The target is a DUF4279 domain-containing protein from Bacillales, possibly a single domain of it. Its site consists of strands and adjoining loops that display a mixture of charged, aromatic and aliphatic side chains.

Target sequence: MNKDSATFFFNKDQAYIRFLIGVDDEVWPIDKFTKEIGVTPTEAYKTGDVYKRGARSLTRYATVWSIDTGDVFLRYEEEESKKIIESLIAPLKSKVDLINEYREKYNLVCIFFIHYKFFDAQTPGMRLHPSVISFANNVEAIIDVYIDNEKSLDTQSNF

Starting binder, a nanobody: EVQLLESGGGLVQPGGSLRLSCAASGFTFKNSILSWVRQAPGKGPEWVSGISGKKGRTYYADSVQGRFTISRDNSKNTLYLQMNSLRAEDTAVYYCARINALYFPFLGPGGAIESRGQGTLVTVSS

Structure prediction before any mutation:
Amino acid sequence: MNKDSATFFFNKDQAYIRFLIGVDDEVWPIDKFTKEIGVTPTEAYKTGDVYKRGARSLTRYATVWSIDTGDVFLRYEEEESKKIIESLIAPLKSKVDLINEYREKYNLVCIFFIHYKFFDAQTPGMRLHPSVISFANNVEAIIDVYIDNEKSLDTQSNF
Amino acid sequence: EVQLLESGGGLVQPGGSLRLSCAASGFTFKNSILSWVRQAPGKGPEWVSGISGKKGRTYYADSVQGRFTISRDNSKNTLYLQMNSLRAEDTAVYYCARINALYFPFLGPGGAIESRGQGTLVTVSS
């Protein structure tokens, strides 16, 4: 048996992690913030901006500055999720005071959005490491976690 | 308990007008982002119009711009959609929805539907 083939150890589980700073209905100077924080956002937009999704034109209801990981594959090990979240927030850790200055001046909300997608795998655990918890606390971030079990979608089609 | 109750749907001829209402309770109405979403038979949901909470800014899908007017009365906790110059393609069930604009991955359209009503049917037919 070829041990180098690792196919029977493949983990399809995915995570998507986003850190967002924003406020609904208002505008705040996200361009100036981007320059001062020195981090290129994955996505930034203002209330009233029009954008496309497929053929549809849609409108933004909030002014948001955010970074995200895109969809990333997870191994069933706590070190992998720690590395992903730590890499996302690393450029922001020295910038807590700047984030809080804007948050208080413009009445912004910080949100960590964590989306786990699980496929045919064991029920995984989730662990938030102290460095992530400390950063989230320091910027008064809400942590929202969403968990999807994609196996149930597959079994729905097979039943 | 959050409730959104749509009314005002019915049968109308092409070129006609209808006014939809959405009575809301169980949340702070005046700060909420509200929208109308419609679903035609056999099709997916389509965003129609939205109104922001704090500033009352209004937004419209291209397909209804100039024909539909969204408004709100914060004293009555009621959202409205005035629909003029109705066309057959406006036939759908219309839903009132409460939006959270800061929850991105679920929506794509700039916010999550936190709640919606049961809908009111609008039929535009000769």
């Amino acid at each position: 048996m070829n041990k180098d083939s690792a196919t029977f150890f493949f983990n399809k589980d995915q995570a998507y992690i986003r850190f967002l700073i924003g406020v609904d209905d208002e505008v705040w100077p996200i361009d100036k913030f981007t320059k001062e924080i020195g981090v290129t956002p994955t996505e930034a937009y203002k209330t009233g901006d029009v954008y496309k999704r497929g053929a549809r034109s849609l409108t933004r209801y909030a002014t948001v500055w955010s970074i995200d990981t895109g969809d990333v594959f997870l191994r069933y090990e706590e070190e992998e999720s720690k590395k992903i979240i730590e890499s996302l927030i690393a450029p922001l850790k020295s910038k807590v005071d700047l984030i809080n200055e804007y948050r208080e001046k413009y009445n912004l909300v910080c949100i960590f959005f964590i989306h786990y997608k699980f496929f045919d795998a064991q029920t995984p655990g989730m662990r938030l490491h102290p460095s992530v918890i400390s950063f989230a606390n320091n910027v008064e971030a809400i942590i929202d976690v969403y968990i999807d079990n994609e196996k149930s979608l597959d079994t729905q089609s097979n039943f | 308990e959050v409730q959104l109750l749509e009314s005002g749907g019915g049968l109308v001829q092409p070129g006609g007008s209808l006014r939809l209402s959405c009575a809301a309770s169980g949340f702070t109405f005046k700060n909420s982002i509200l929208s109308w979403v419609r679903q035609a038979p056999g099709k997916g949901p389509e965003w129609v119009s939205g109104i922001s909470g704090k500033k009352g800014r209004t937004y419209y899908a291209d397909s209804v711009q100039g024909r539909f007017t969204i408004s709100r009365d914060n004293s009555k906790n009621t959202l409205y959609l005035q629909m003029n110059s109705l066309r057959a393609e406006d036939t759908a069930v219309y839903y009132c929805a409460r939006i959270n604009a800061l929850y991105f991955p679920f929506l794509g359209p700039g916010g999550a539907i936190e709640s919606r009503g049961q809908g009111t049917l609008v039929t535009v037919s000769s």

Numbering is sequential along each chain and follows no antibody scheme. All structures and outcomes here are computed predictions, untested by experiment. Each variant is made from the working design, the best so far, and compared with it.

The first swap, G110L, replaces a CDR3 glycine that makes a backbone hydrogen bond to target Tyr51. The variant is predicted to bind more weakly and is dropped. It has no reliable placement, so contacts offer no explanation, though leucine may fit this loop conformation poorly.

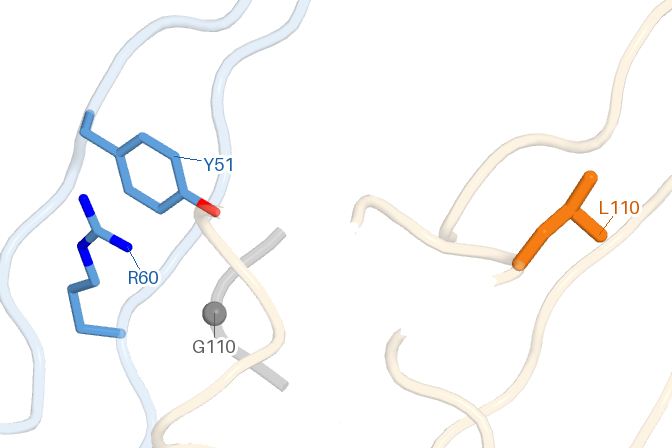
G110L overlaid on the earlier pose, with the old residue gray, the new one orange, and target Tyr51 and Arg60 blue. Only one of the repeated predictions is pictured each time, with dashes for its possible hydrogen bonds; only those that persist from model to model count as bonds in the text.

A101S adds a hydroxyl to a CDR3 alanine resting against target Tyr61. The modelled interface deteriorates, and alanine stays. The binder's position becomes uncertain, leaving the cause unclear.

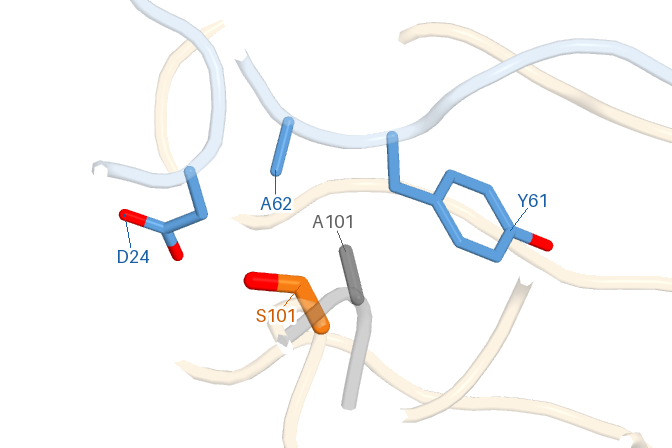
A101S beside target Asp24, Tyr61 and Ala62.

F104I alters the CDR3 ring that lies against target Arg18. Predicted binding is about the same, and the swap is not adopted. Isoleucine meets target Tyr16 and Phe113 while binder Leu107 reaches target His115, apparently an even trade.

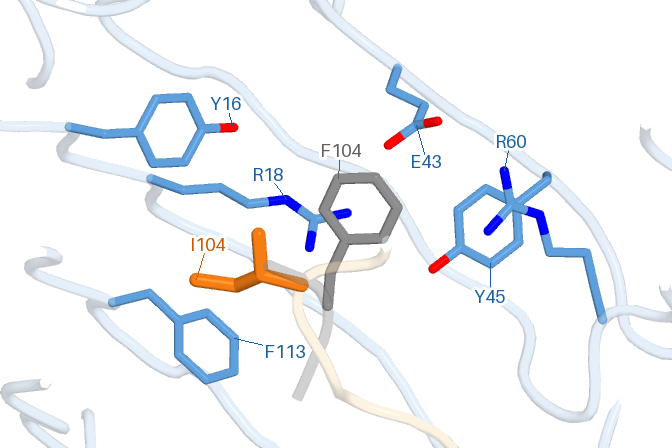
F104I among target Tyr16, Arg18 and Phe113.

In CDR2, K55G removes a lysine that forms a salt bridge with target Glu26 and holds Asp25 through packing and a backbone hydrogen bond. This variant is predicted to bind far more weakly and is discarded. No dependable pose emerges; lost positive charge and added flexibility could both contribute.

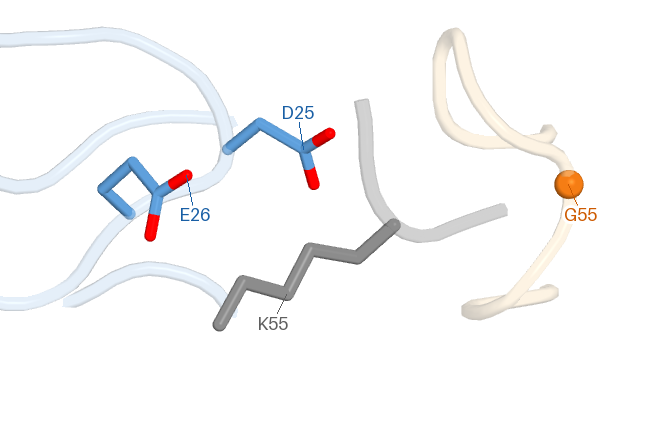
K55G overlaid on the earlier pose near target Asp25 and Glu26.

G50F puts a ring on a CDR2 glycine that only grazes target Tyr61. The modelled interface deteriorates, so glycine remains. Phenylalanine does press against Tyr61, but the binder shifts: its Trp47 loses target Leu58 and Tyr61, and its Lys54 loses a salt bridge to target Asp24. These losses seem to outweigh new CDR3 packing.

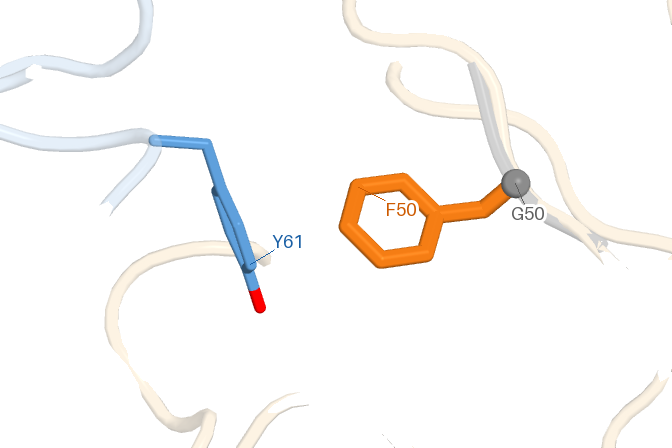
G50F beside target Tyr61, with the old binder overlaid on the new pose.

A101S+F104I+P105D+G110L changes CDR3 more broadly. Beforehand, Ala101 touches target Tyr61, Phe104 and, marginally, Pro105 touch target Arg18, and Gly110 bonds to target Tyr51. The variant is predicted to bind far more tightly and becomes the working design.

In a shifted pose, Ser101 meets target Asp24, Ile104 meets target Tyr61, and Leu110 has no consistent partner. Asp105 nestles against target Tyr45, Arg60 and Tyr61, bonding through its backbone to Arg60 and also to the backbone of Tyr61 and Ala62. Binder Tyr103 gains target Leu20, while framework Trp47 lets go. Replacing proline may free the loop to form this network, but P105D is never tried alone, so credit belongs to the combination. Swaps that are unfavorable or neutral singly can behave differently together.

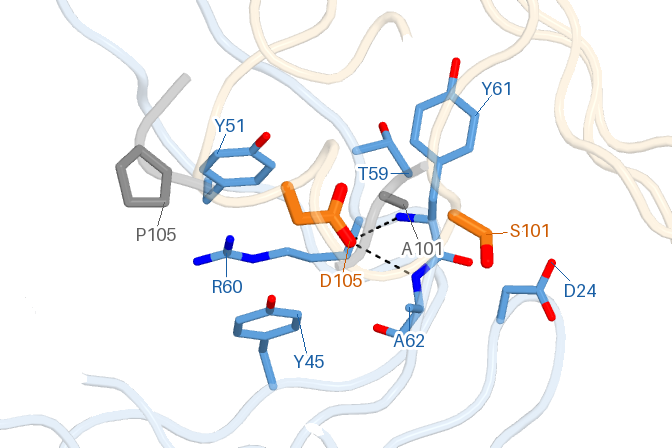
P105D and A101S near target Asp24, Tyr45, Arg60, Tyr61 and Ala62, with the old binder overlaid on the new pose.

I33A shortens a CDR1 side chain that leans on target Tyr61. The modelled interface improves, and this swap joins the working design. Alanine scarcely reaches Tyr61, but binder Lys54 now packs against target Asp24 and binder Pro109 against target Leu58, at the cost of a contact with target Val109. The smaller residue may let neighboring loops settle.

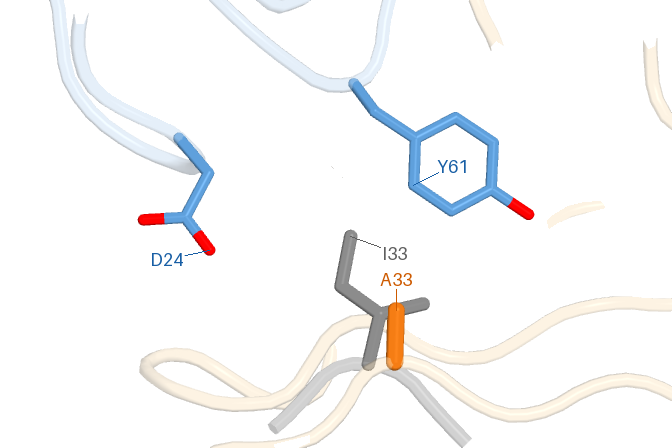
I33A beside target Asp24 and Tyr61.

F106E replaces a CDR3 phenylalanine that contacts target Arg18 and Phe113 and makes a backbone hydrogen bond to Arg53. The variant is predicted to bind much more weakly and is set aside. Glutamate forms a salt bridge with Arg18 and touches target Tyr16 and Phe113, yet the Arg53 bond disappears, as does binder Asp105's bond to target Arg60. A charge pair seems a poor substitute for the ring's broad packing surface.

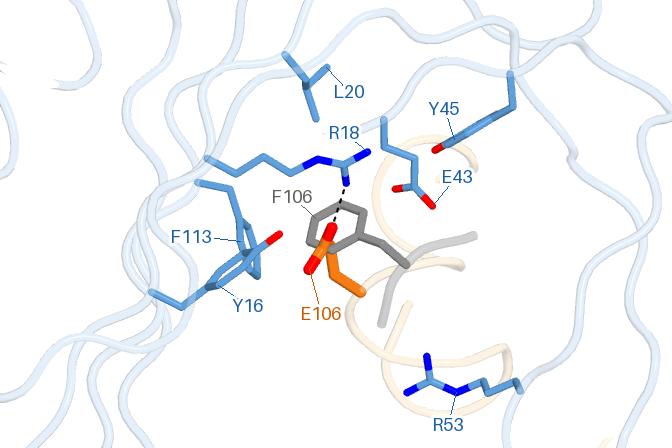
F106E among target Tyr16, Arg18, Arg53 and Phe113.

Y59I exchanges the CDR2 tyrosine lying across target Thr59 and Tyr61. The modelled interface deteriorates sharply, and tyrosine is retained. Isoleucine keeps only Tyr61, and CDR3 loses contacts with target Ala62, Arg53 and Leu58. A shorter, branched side chain probably cannot span the same surface.

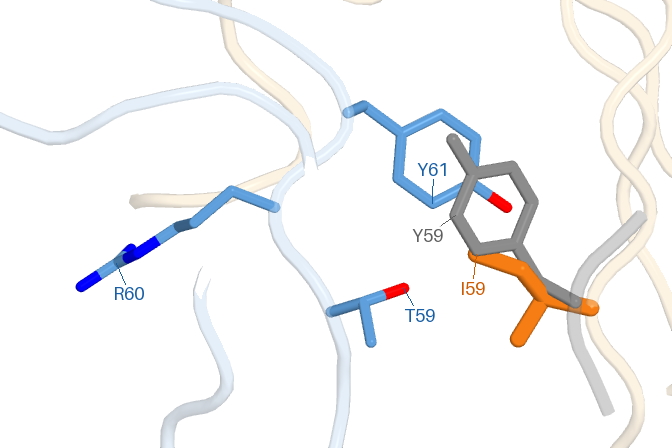
Y59I beside target Thr59, Arg60 and Tyr61.

Y59R substitutes arginine for that same tyrosine on target Thr59 and Tyr61. The variant is predicted to bind more weakly and is not kept. Arginine hydrogen-bonds to Thr59 and rests on Tyr61, though binder Arg57 loses target Thr47. Reaching both partners may explain why it costs less than isoleucine.

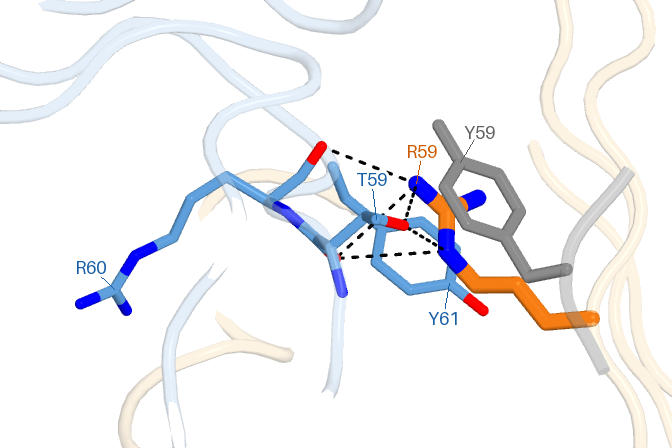
Y59R beside target Thr59, Arg60 and Tyr61.

K55D+Y103L+F106D+G108D spans CDR2 and CDR3. Lys55 holds target Asp25, Phe106 engages target Arg18, Phe113 and Arg53, and Gly108 brushes Arg53. Tyr103 fits against target Leu20, Ile111, Phe113, Asp144 and Tyr146, hydrogen-bonding to Asp144. The modelled interface deteriorates greatly, leaving the working design unchanged.

Asp106 and Asp108 form salt bridges with target Arg18 and Arg56 respectively, but Leu103 keeps only Ile111 and Phe113. Asp55 still holds Asp25, although binder Lys54 and Arg57 lose their bridges to target Asp24 and Asp25, with Lys54 turning to Glu26. Lost aromatic packing and charge repulsion are plausible causes that this variant cannot separate.

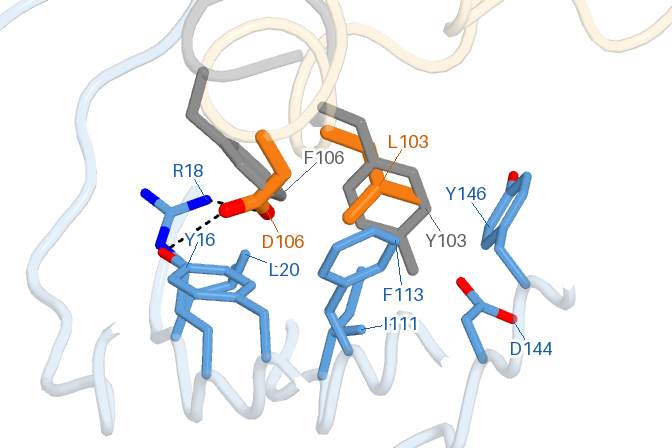
F106D and Y103L among target Arg18, Ile111, Phe113 and Asp144.

Y103V changes only the tyrosine that reaches from target Leu20, Ile111 and Phe113 to Asp144 and Tyr146. Predicted binding is far weaker, and the swap is rejected. Valine makes just a glancing contact with Leu20. Binder Leu102 picks up target Val109 and Ile111, apparently too little to replace the ring and its hydrogen bond.

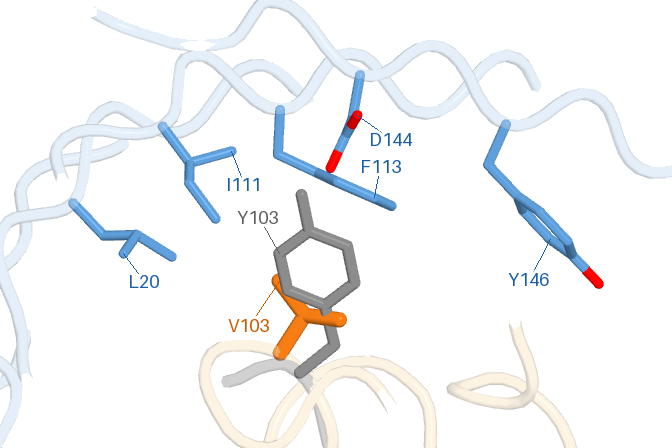
Y103V facing target Leu20, Ile111, Phe113, Asp144 and Tyr146.

G56A+S101R+L102P+Y103F alters that tyrosine along with Gly56, which skims target Asp25, Ser101, which bonds to target Asp24 and touches Tyr61, and Leu102, which covers target Gly22 and Val23. The modelled interface deteriorates severely, and none of the swaps is kept. The binder cannot be placed reliably. Arginine's bulk, proline's rigidity or the missing hydroxyl might matter, but no single swap can be blamed.

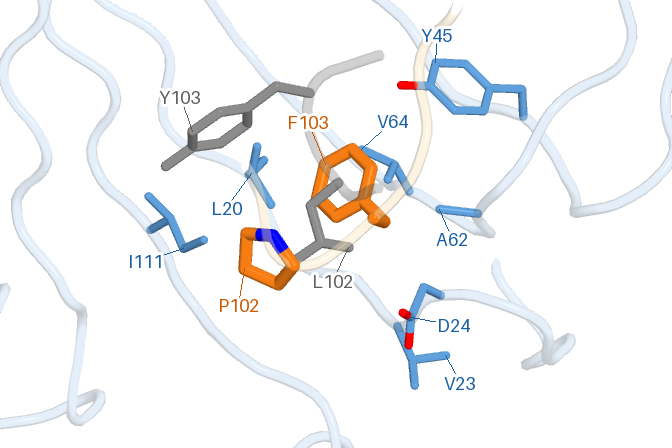
Y103F and L102P overlaid on the earlier pose near target Leu20, Val23, Asp24 and Ile111.

K54R replaces a CDR2 lysine with a salt bridge to target Asp24 and a backbone hydrogen bond to Asp25. The modelled interface holds about level, and lysine stays. Arginine preserves both interactions, suggesting that either positive side chain serves.

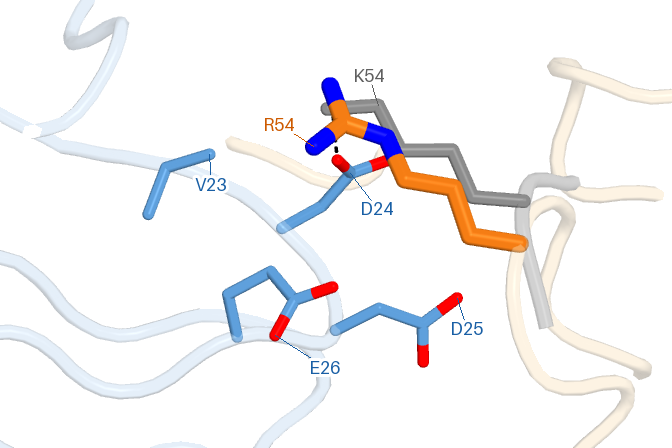
K54R beside target Asp24, Asp25 and Glu26.

D105Y exchanges the CDR3 aspartate that touches target Tyr45 and bonds to Arg60, Tyr61 and Ala62. The variant is predicted to bind far more weakly, so aspartate remains. Tyrosine still touches Tyr45 and Arg60 and bonds to target Glu43, but the original hydrogen bonds vanish. A compact carboxylate probably suits this stretch of backbone better than a large ring.

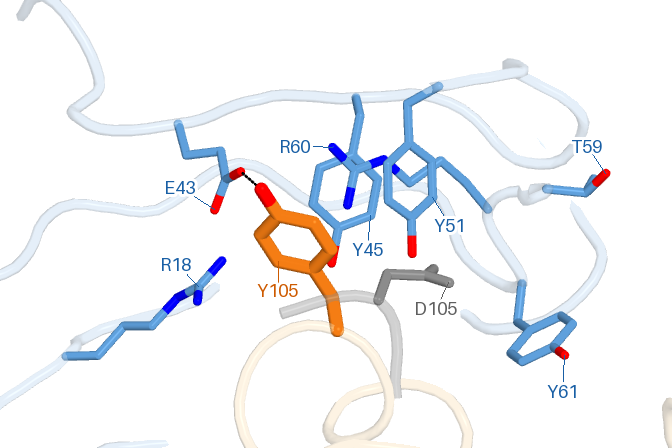
D105Y among target Glu43, Tyr45, Arg60 and Tyr61.

Y103T places threonine where tyrosine bonds to target Asp144 and covers the surface around Leu20 and Phe113. The modelled interface deteriorates, and the swap is dropped. Threonine hardly reaches Leu20 and appears too short to offer its hydroxyl to Asp144. The contacts do not explain why it costs less than valine.

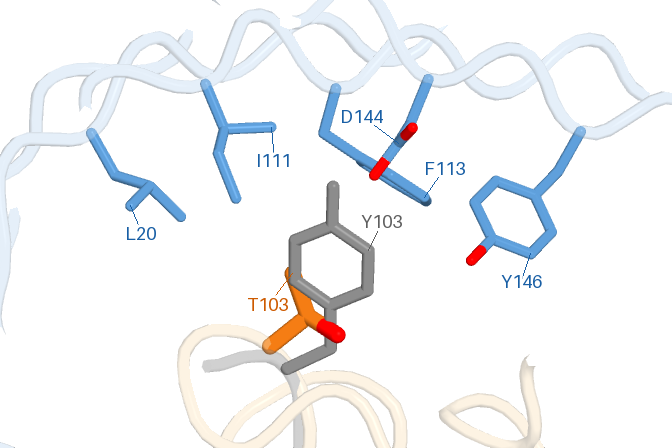
Y103T facing target Leu20, Ile111, Phe113, Asp144 and Tyr146.

The best design overall is I33A+A101S+F104I+P105D+G110L. It is predicted to bind far more tightly than the starting nanobody, and its interface is modelled with confidence.

Final sequence: EVQLLESGGGLVQPGGSLRLSCAASGFTFKNSALSWVRQAPGKGPEWVSGISGKKGRTYYADSVQGRFTISRDNSKNTLYLQMNSLRAEDTAVYYCARINSLYIDFLGPLGAIESRGQGTLVTVSS

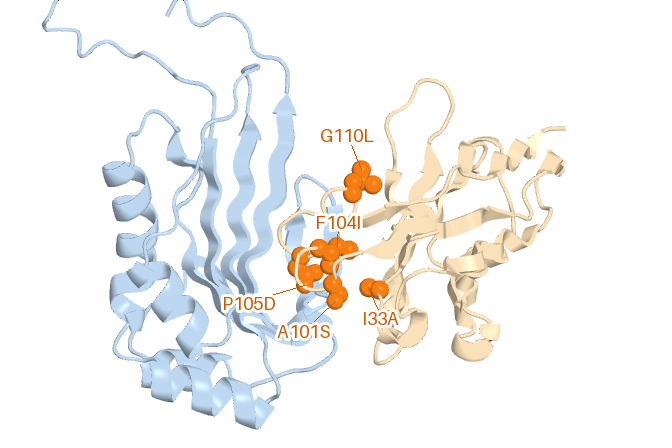
The final complex, with the target pale blue, the binder pale orange and side chains that differ from the start as orange spheres.

The predictions favor a binder whose CDR3 combines aromatic packing with hydrogen bonds to the target's backbone. That means tyrosine at 103, covering target Leu20, Ile111 and Phe113 while reaching Asp144, phenylalanine at 106 against target Arg18 and Phe113, and aspartate at 105 along target Arg60 to Ala62. Binder Ser101, Leu102 and Ile104 supply neighboring contacts, though their separate contributions in this pose are unresolved.

In CDR2, the favored arrangement sets positive side chains at 54, 55 and 57 against target Asp24 and Asp25, with lysine or arginine acceptable at 54, and tyrosine at 59 across target Thr59 and Tyr61. With this CDR3, a small alanine is preferred at 33. The predictions argue against bulk at 50 or 105, glycine at 55, and giving up the rings at 59, 103 or 106, even for a new hydrogen bond or salt bridge.